User: How can a minibinder grip a mostly helical surface where leucine, alanine and proline lie among charged and polar side chains? The target is the ribonuclease P protein component from Pseudomonadota.

Target: MPDVTPEHRPPAAGAPEGIPSPARLERLRRRRDFLRVAAARNKFVTPGMVVQAAPRPSGDDAIGVGFTVTRKVGSAVVRNRARRRLREIARQHLPLCGQPGTDYVLIGRGATVSRPFARLASDLARALSALHRRRRQGGTSA

Starting binder: MRIRLEFVARPLDPRKGKPFPVIFEGEARDREEARRVIAEKVRELEEKARRYLGYDLELRRAR

In silico complex, binder last:
């Protein structure tokens, strides 16, 4: 453990232009938030989940995430498992790959429970890429 | 063309959990641009994970 002398006193590398810290992840819980995100009409369908996105109304830089699983997926035990799997994938990916200031809703599908974890991760990654691109381009002429 | 980066994330503190996959997808116009985007993104994500999230990202595959 050297670090004694100021041989590196030009903290030139320090602070400047550092990689910004990841956004905080917050859970959406209110029905009005789920409805608002759906109303933005910005979603992407994958085999393992549907992902919806909308800007956060508060204007802060956090990332919100909510989870829903329809009754068609199965029993309560099956739906809880699907929700747990989606929550884990989101926790692993959104801090690195999500857009700050955005609310997401991940919707479980029949395959959510049985699809390999790596495939669910791929589904989310693809959805994030697609949803981010659409917002940046503002959609086509309409 | 699409870019796909497959990582394995390993918590720096093994008591925090087991390794897990992290997938990033992006786009590039051609192979030359793809190479530049891949190198830049890999570096960025590896640093962000290590500095702020408590895990190392190891690139396993890039396409």
């Amino acid at each position: 453990m050297p670090d004694v002398t100021p041989e590196h006193r030009p903290p030139a590398a320090g602070a400047p232009e550092g990689i910004p810290s990841p956004a905080r992840l917050e859970r959406l819980r209110r029905r009005r938030d789920f409805l608002r995100v759906a109303a933005a009409r910005n979603k992407f369908v994958t085999p393992g989940m549907v992902v919806q996105a909308a800007p956060r109304p508060s204007g802060d830089d956090a990332i919100g995430v909510g989870f829903t699983v329809t009754r068609k997926v199965g029993s309560a035990v099956v739906r809880n498992r699907a929700r747990r799997r989606l929550r884990e994938i989101a926790r692993q990916h959104l801090p690195l790959c999500g857009q700050p200031g955005t609310d997401y809703v991940l919707i479980g599908r029949g395959a959510t429970v049985s699809r390999p974890f790596a495939r669910l991760a791929s589904d989310l990654a693809r959805a994030l890429s697609a949803l981010h691109r659409r917002r940046r381009q503002g959609g086509t002429s309409a | 063309m699409r870019i796909r980066l497959e990582f394995v994330a390993r918590p720096l503190d093994p008591r925090k959990g087991k390794p897990f996959p992290v997938i990033f997808e992006g786009e590039a116009r051609d192979r030359e641009e793809a190479r530049r985007v891949i190198a830049e993104k890999v570096r960025e994500l590896e640093e962000k994970a290590r500095r702020y999230l408590g895990y190392d990202l190891e690139l396993r595959r890039a396409r």

Reply: It has to cover nonpolar patches while accommodating their polar neighbours. The starting binder lays its second strand against the target's helices, and its own helix beside the target's P22 loop and L96. All structures and outcomes here are computed, not measured. Each trial alters the baseline, the best design so far. Swapped residues are the binder's, and the partners they touch are the target's.

User: E25 rests against A125 and R126, and A49 grazes L96. Does E25→H + A49→V strengthen or weaken the complex?

Reply: It greatly weakens the predicted complex. H25 keeps those partners and V49 meets L96, but contacts elsewhere with target A118, H93 and P95 disappear, suggesting a disturbed fit.

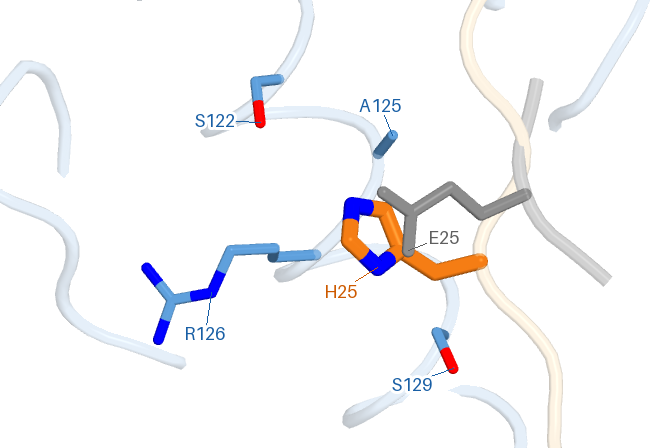
E25→H near target A125 and R126, with the old side chain gray, the new orange and target residues blue. The close-ups each come from a single predicted structure, whose polar contacts are dashed; the text goes by what most predictions agree on, which may be fewer bonds.

User: F20 lies against Q92. Is F20→R a gain, a loss or neutral?

Reply: A large predicted loss, with no reliable pose. Arginine may be a poor substitute for the ring's flat packing surface.

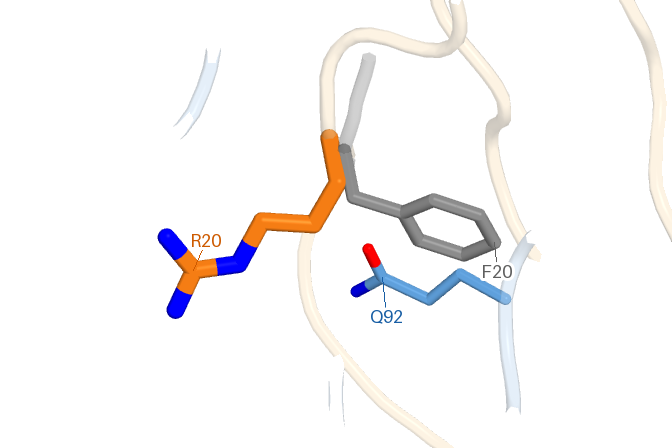
F20→R beside target Q92, overlaid on the earlier pose.

User: F20 touches Q92, and P21 touches A118. Does F20→N + P21→F reduce affinity?

Reply: Yes, predicted affinity falls sharply. The binder cannot be placed confidently, so contacts offer no explanation.

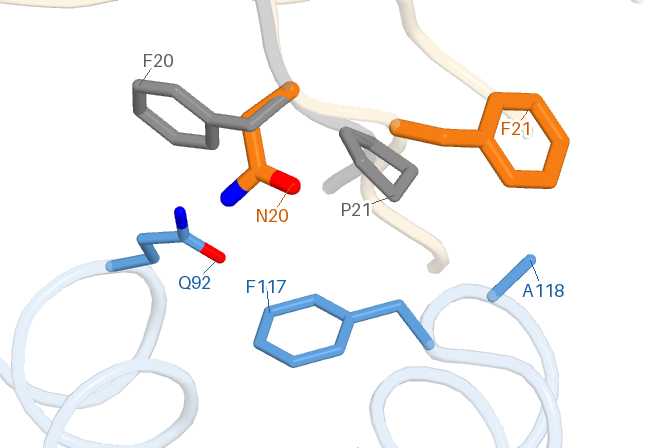
F20→N + P21→F near target Q92 and A118, overlaid on the earlier pose.

User: E25 meets A125 and R126, while Y52 lines P20, S21 and P22 and hydrogen-bonds to I19's backbone. Which way does affinity move with E25→K + Y52→R?

Reply: Steeply downward in the prediction, with no dependable pose. Lysine might repel target R126, but the two swaps' effects are entangled.

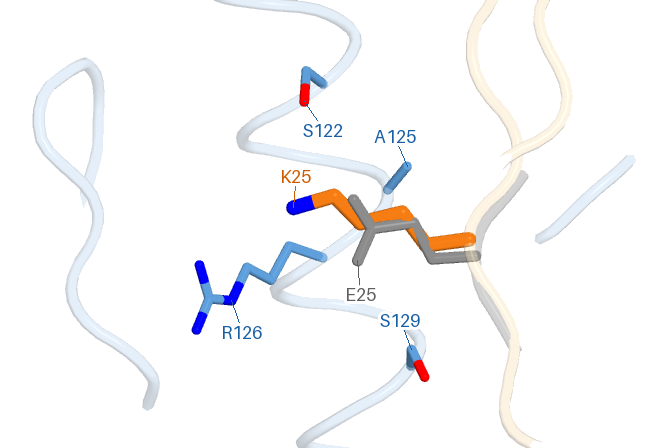
E25→K near target A125 and R126, overlaid on the earlier pose.

User: P21 contacts A118, and K48 contacts P22 and L96. What change is expected for P21→L + K48→R?

Reply: An increase in predicted affinity, so both enter the baseline. L21 keeps A118, while R48 turns to I19 and hydrogen-bonds to P20's backbone. That bond or leucine's packing may outweigh binder V22's loosened contact with H93.

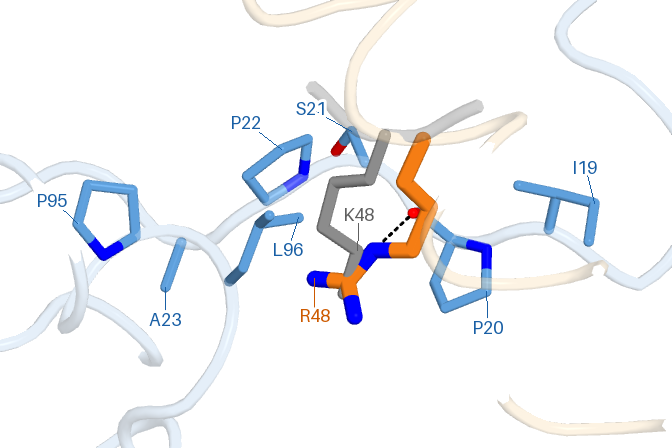
K48→R among target I19, P20, P22 and L96.

User: L21 now sits on A118, and L57 brushes L96. Does L21→P + L57→F strengthen or weaken the complex?

Reply: It weakens the modelled complex severely, leaving the pose uncertain. The start tolerates proline, so phenylalanine's bulk is a suspect, though unproven.

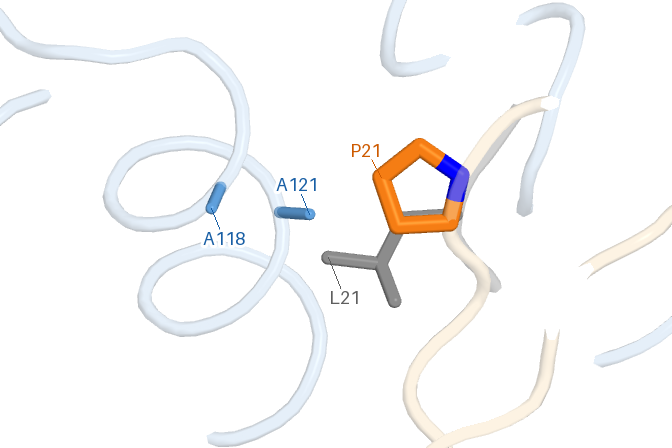
L21→P near target A118 and A121, overlaid on the earlier pose.

User: How would you label E25→D, which shortens the side chain lying against A125 and R126?

Reply: A large predicted loss, without a trustworthy pose. Negative charge alone apparently does not suffice in this baseline.

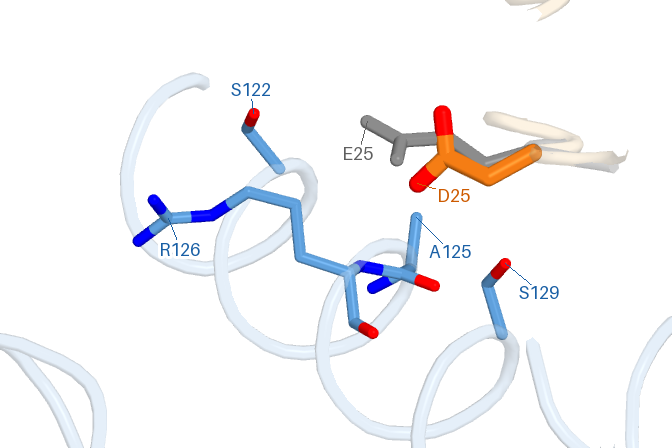
E25→D near target A125 and R126, overlaid on the earlier pose.

User: R2 skims R126, and E25 contacts both it and A125. Does R2→E + E25→R reduce affinity?

Reply: Yes, computed affinity drops greatly. The binder shifts: E2 has no steady partner, R25 only grazes G18, I19 and P20, and binder R4 loses its hydrogen bond to S122. Repulsion from target R126 may contribute.

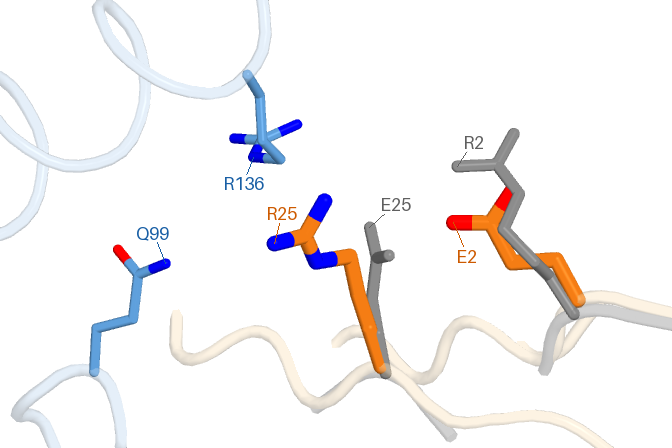
R2→E + E25→R with target Q99 and R136, the old binder overlaid on the new pose.

User: R4 hydrogen-bonds to S122, and L53 nestles against P22, P95 and L96. Where does affinity go with R4→T + L53→Y?

Reply: It is predicted to stay about level, and the baseline stands. T4 loses the bond, while Y53 keeps leucine's partners and bonds to P95's backbone. Binder Y52 also leaves S21. The changes may offset each other.

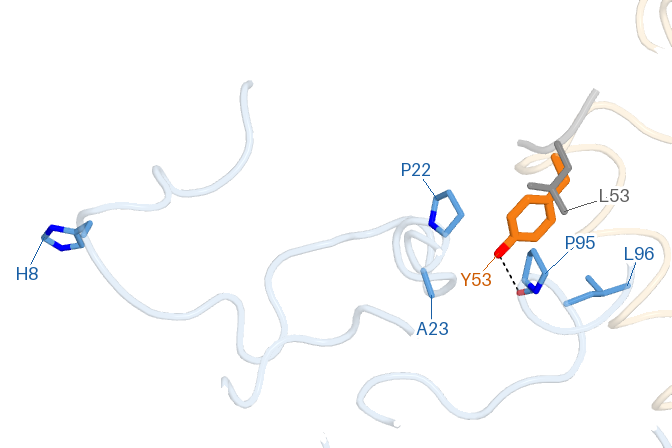
L53→Y beside target P22, P95 and L96.

User: F24 touches C97, and R51 touches P16. What is expected from F24→M + R51→D?

Reply: A decrease in predicted affinity. M24 retains C97, but D51 has no steady partner. The shifted pose also brings binder R2 near target R133, a plausible source of repulsion.

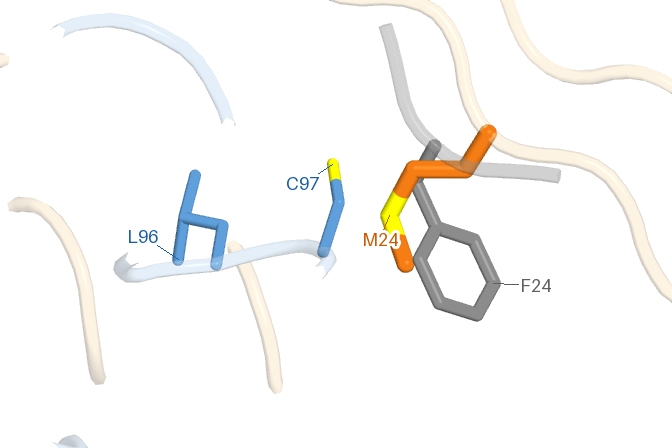
F24→M beside target L96 and C97.

User: F20 meets Q92, E25 meets A125 and R126, Y52 meets S21 and P22, and L57 grazes L96. Does F20→W + E25→T + Y52→F + L57→R strengthen or weaken the complex?

Reply: It weakens predicted binding greatly. No credible pose emerges, and no single swap can be blamed.

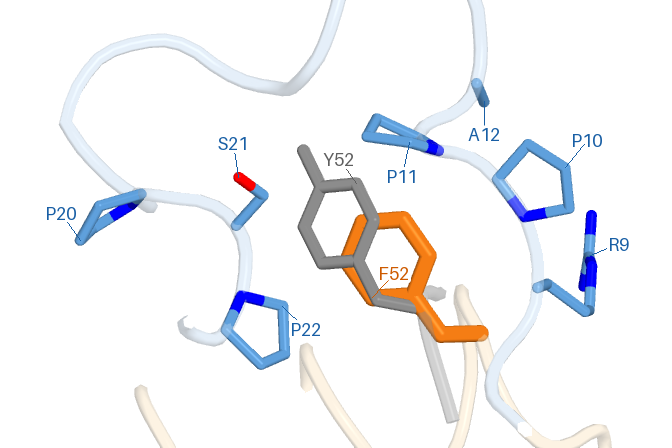
Y52→F near target P20, S21 and P22, overlaid on the earlier pose.

User: Y55, on the third strand, leans on L96. Is Y55→Q a gain, a loss or neutral?

Reply: A large predicted loss. Q55 makes no lasting contact and the binder sits differently, suggesting that the ring helps seat it against target L96.

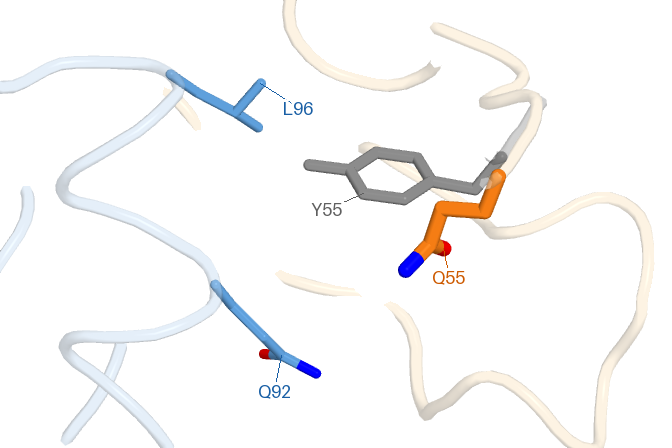
Y55→Q with target Q92 and L96.

User: Does E25→R alone, at the contact with A125 and R126, reduce affinity?

Reply: Yes, modelled affinity falls steeply. The pose is unresolved, but an arginine facing another arginine is plausibly unfavorable.

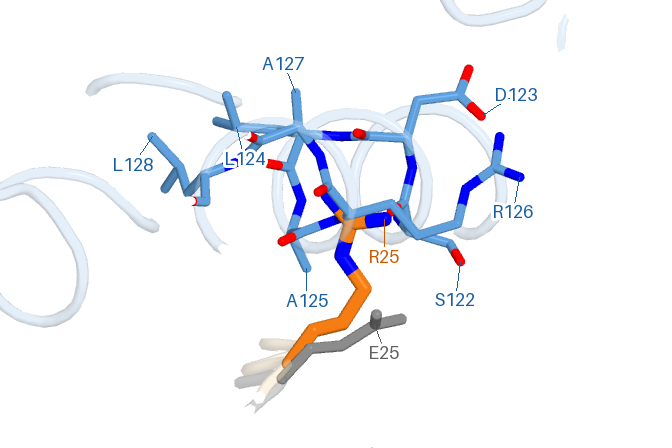
E25→R near target A125 and R126, overlaid on the earlier pose.

User: R4 bonds to S122, near E25's partners A125 and R126. Which way does R4→M + E25→R move affinity?

Reply: Downward in the prediction, though less than with E25→R alone. M4 loses S122, while R25 bonds to it and lies against A125 and R126. Removing binder R4 may ease the crowding of positive charges, but R25 remains close to target R126.

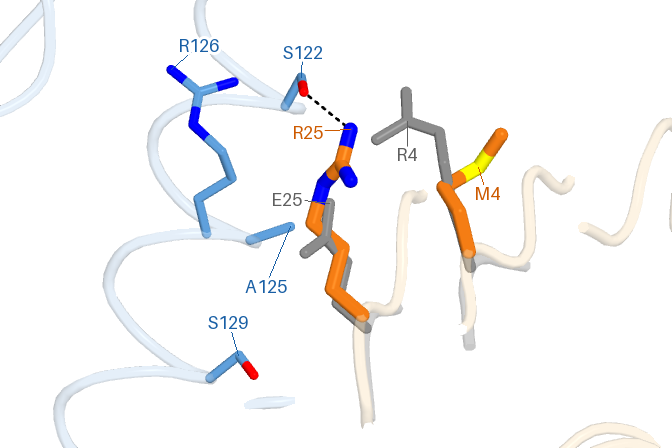
R4→M + E25→R near target S122, A125 and R126.

User: F20 touches Q92, A49 touches L96, and V22 brushes Q92, H93 and C97. I23 covers A121, S122 and A125, and its backbone bonds to H93. What is expected from F20→Y + V22→R + I23→V + A49→L?

Reply: A large decrease in computed affinity, with no reliable placement. Trimming I23 or crowding target L96 could be responsible, but neither is isolated.

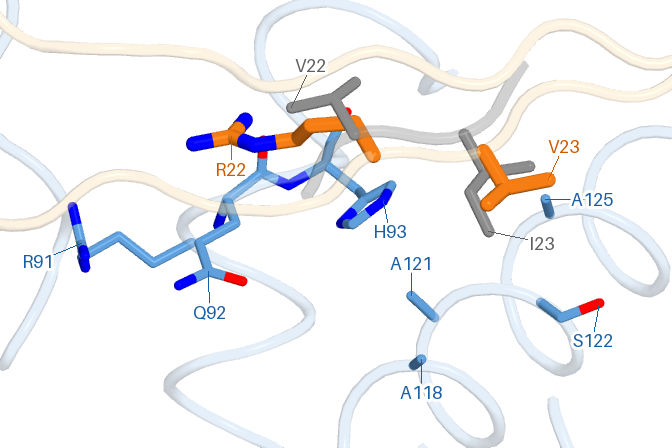
V22→R + I23→V near target H93, A121 and A125, overlaid on the earlier pose.

User: Y52 rests on S21 and P22. Does Y52→R alone strengthen or weaken the complex?

Reply: It strengthens the predicted complex and joins the baseline. R52 contacts P22 and A23, pairs backbone to backbone with A23, and hydrogen-bonds to P95's backbone. As the pose shifts, binder V22 and R48 gain L96, while binder E47 loses I19 and L53 loses P22. Arginine's reach probably helps bridge loop and helix, which casts suspicion on E25→K in the earlier pairing.

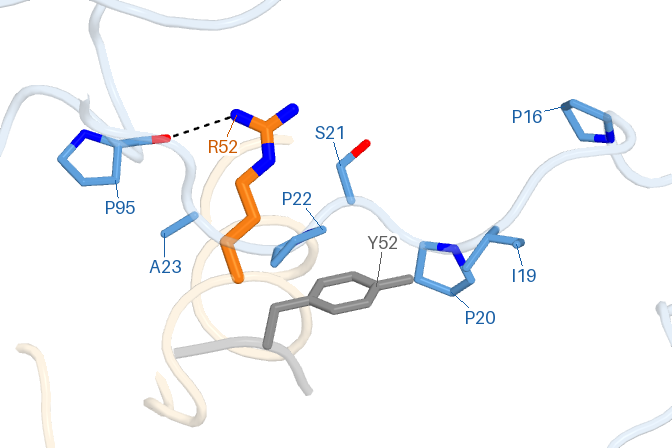
Y52→R among target P22, A23 and P95.

User: F20 contacts Q92, and L21 contacts A118. How would you label F20→Y + L21→F?

Reply: A predicted loss. Y20 keeps Q92, but F21 leaves A118 and only skims Q92 and H93. Leucine may fit that small patch better.

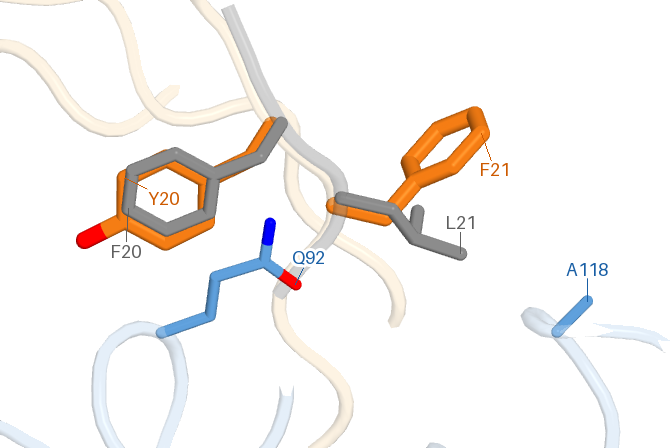
F20→Y + L21→F near target Q92 and A118.

User: F24 now grazes A125, E25 lies against A125 and R126, and E33 and E46 on the helix have no steady partners. Does F24→Y + E25→D + E33→D + E46→R reduce affinity?

Reply: No, predicted affinity increases, and all four are kept. Y24 settles against C97, while D25 retains glutamate's partners and hydrogen-bonds to R126's backbone. D33 and R46 make no steady contact. Since E25→D alone fares badly in an earlier baseline, its effect probably depends on its surroundings, and no single swap earns the credit.

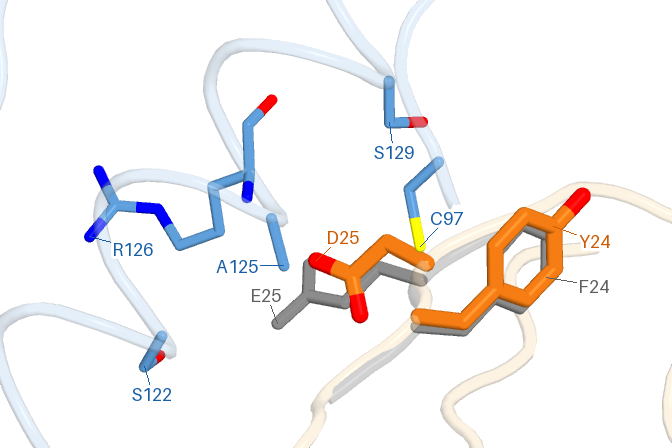
F24→Y + E25→D near target C97, A125 and R126.

User: Which design is best overall, and what does this target want?

Reply: The best, predicted to bind far better than the start, carries P21→L + F24→Y + E25→D + E33→D + E46→R + K48→R + Y52→R.

Its sequence is: MRIRLEFVARPLDPRKGKPFLVIYDGEARDREDARRVIAEKVRELRERARRRLGYDLELRRAR

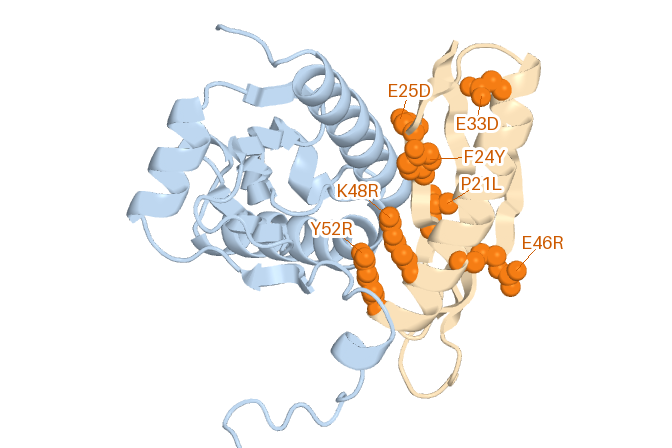
The final complex, with the target pale blue, the binder pale orange and side chains changed from the start as orange spheres.

The predictions favor a largely nonpolar second strand: aromatic F20 on Q92, L21 on A118, Y24 on C97, and branched I23 across A121, S122 and A125, its backbone bonded to H93. Polar binder residues flank it, with R4 bonding to S122 and E27 forming a salt bridge with R133.

They also favor enclosing target L96 with binder V22, L45, A49, L53 and L57, while long arginines at 48 and 52 hydrogen-bond to the target backbone at L96 and P95.

Binder position 25 does best with an acid facing target R126, its preferred length depending on context. The predictions argue against positive charge there, against arginine at 20, and against trading the ring at 55 for glutamine.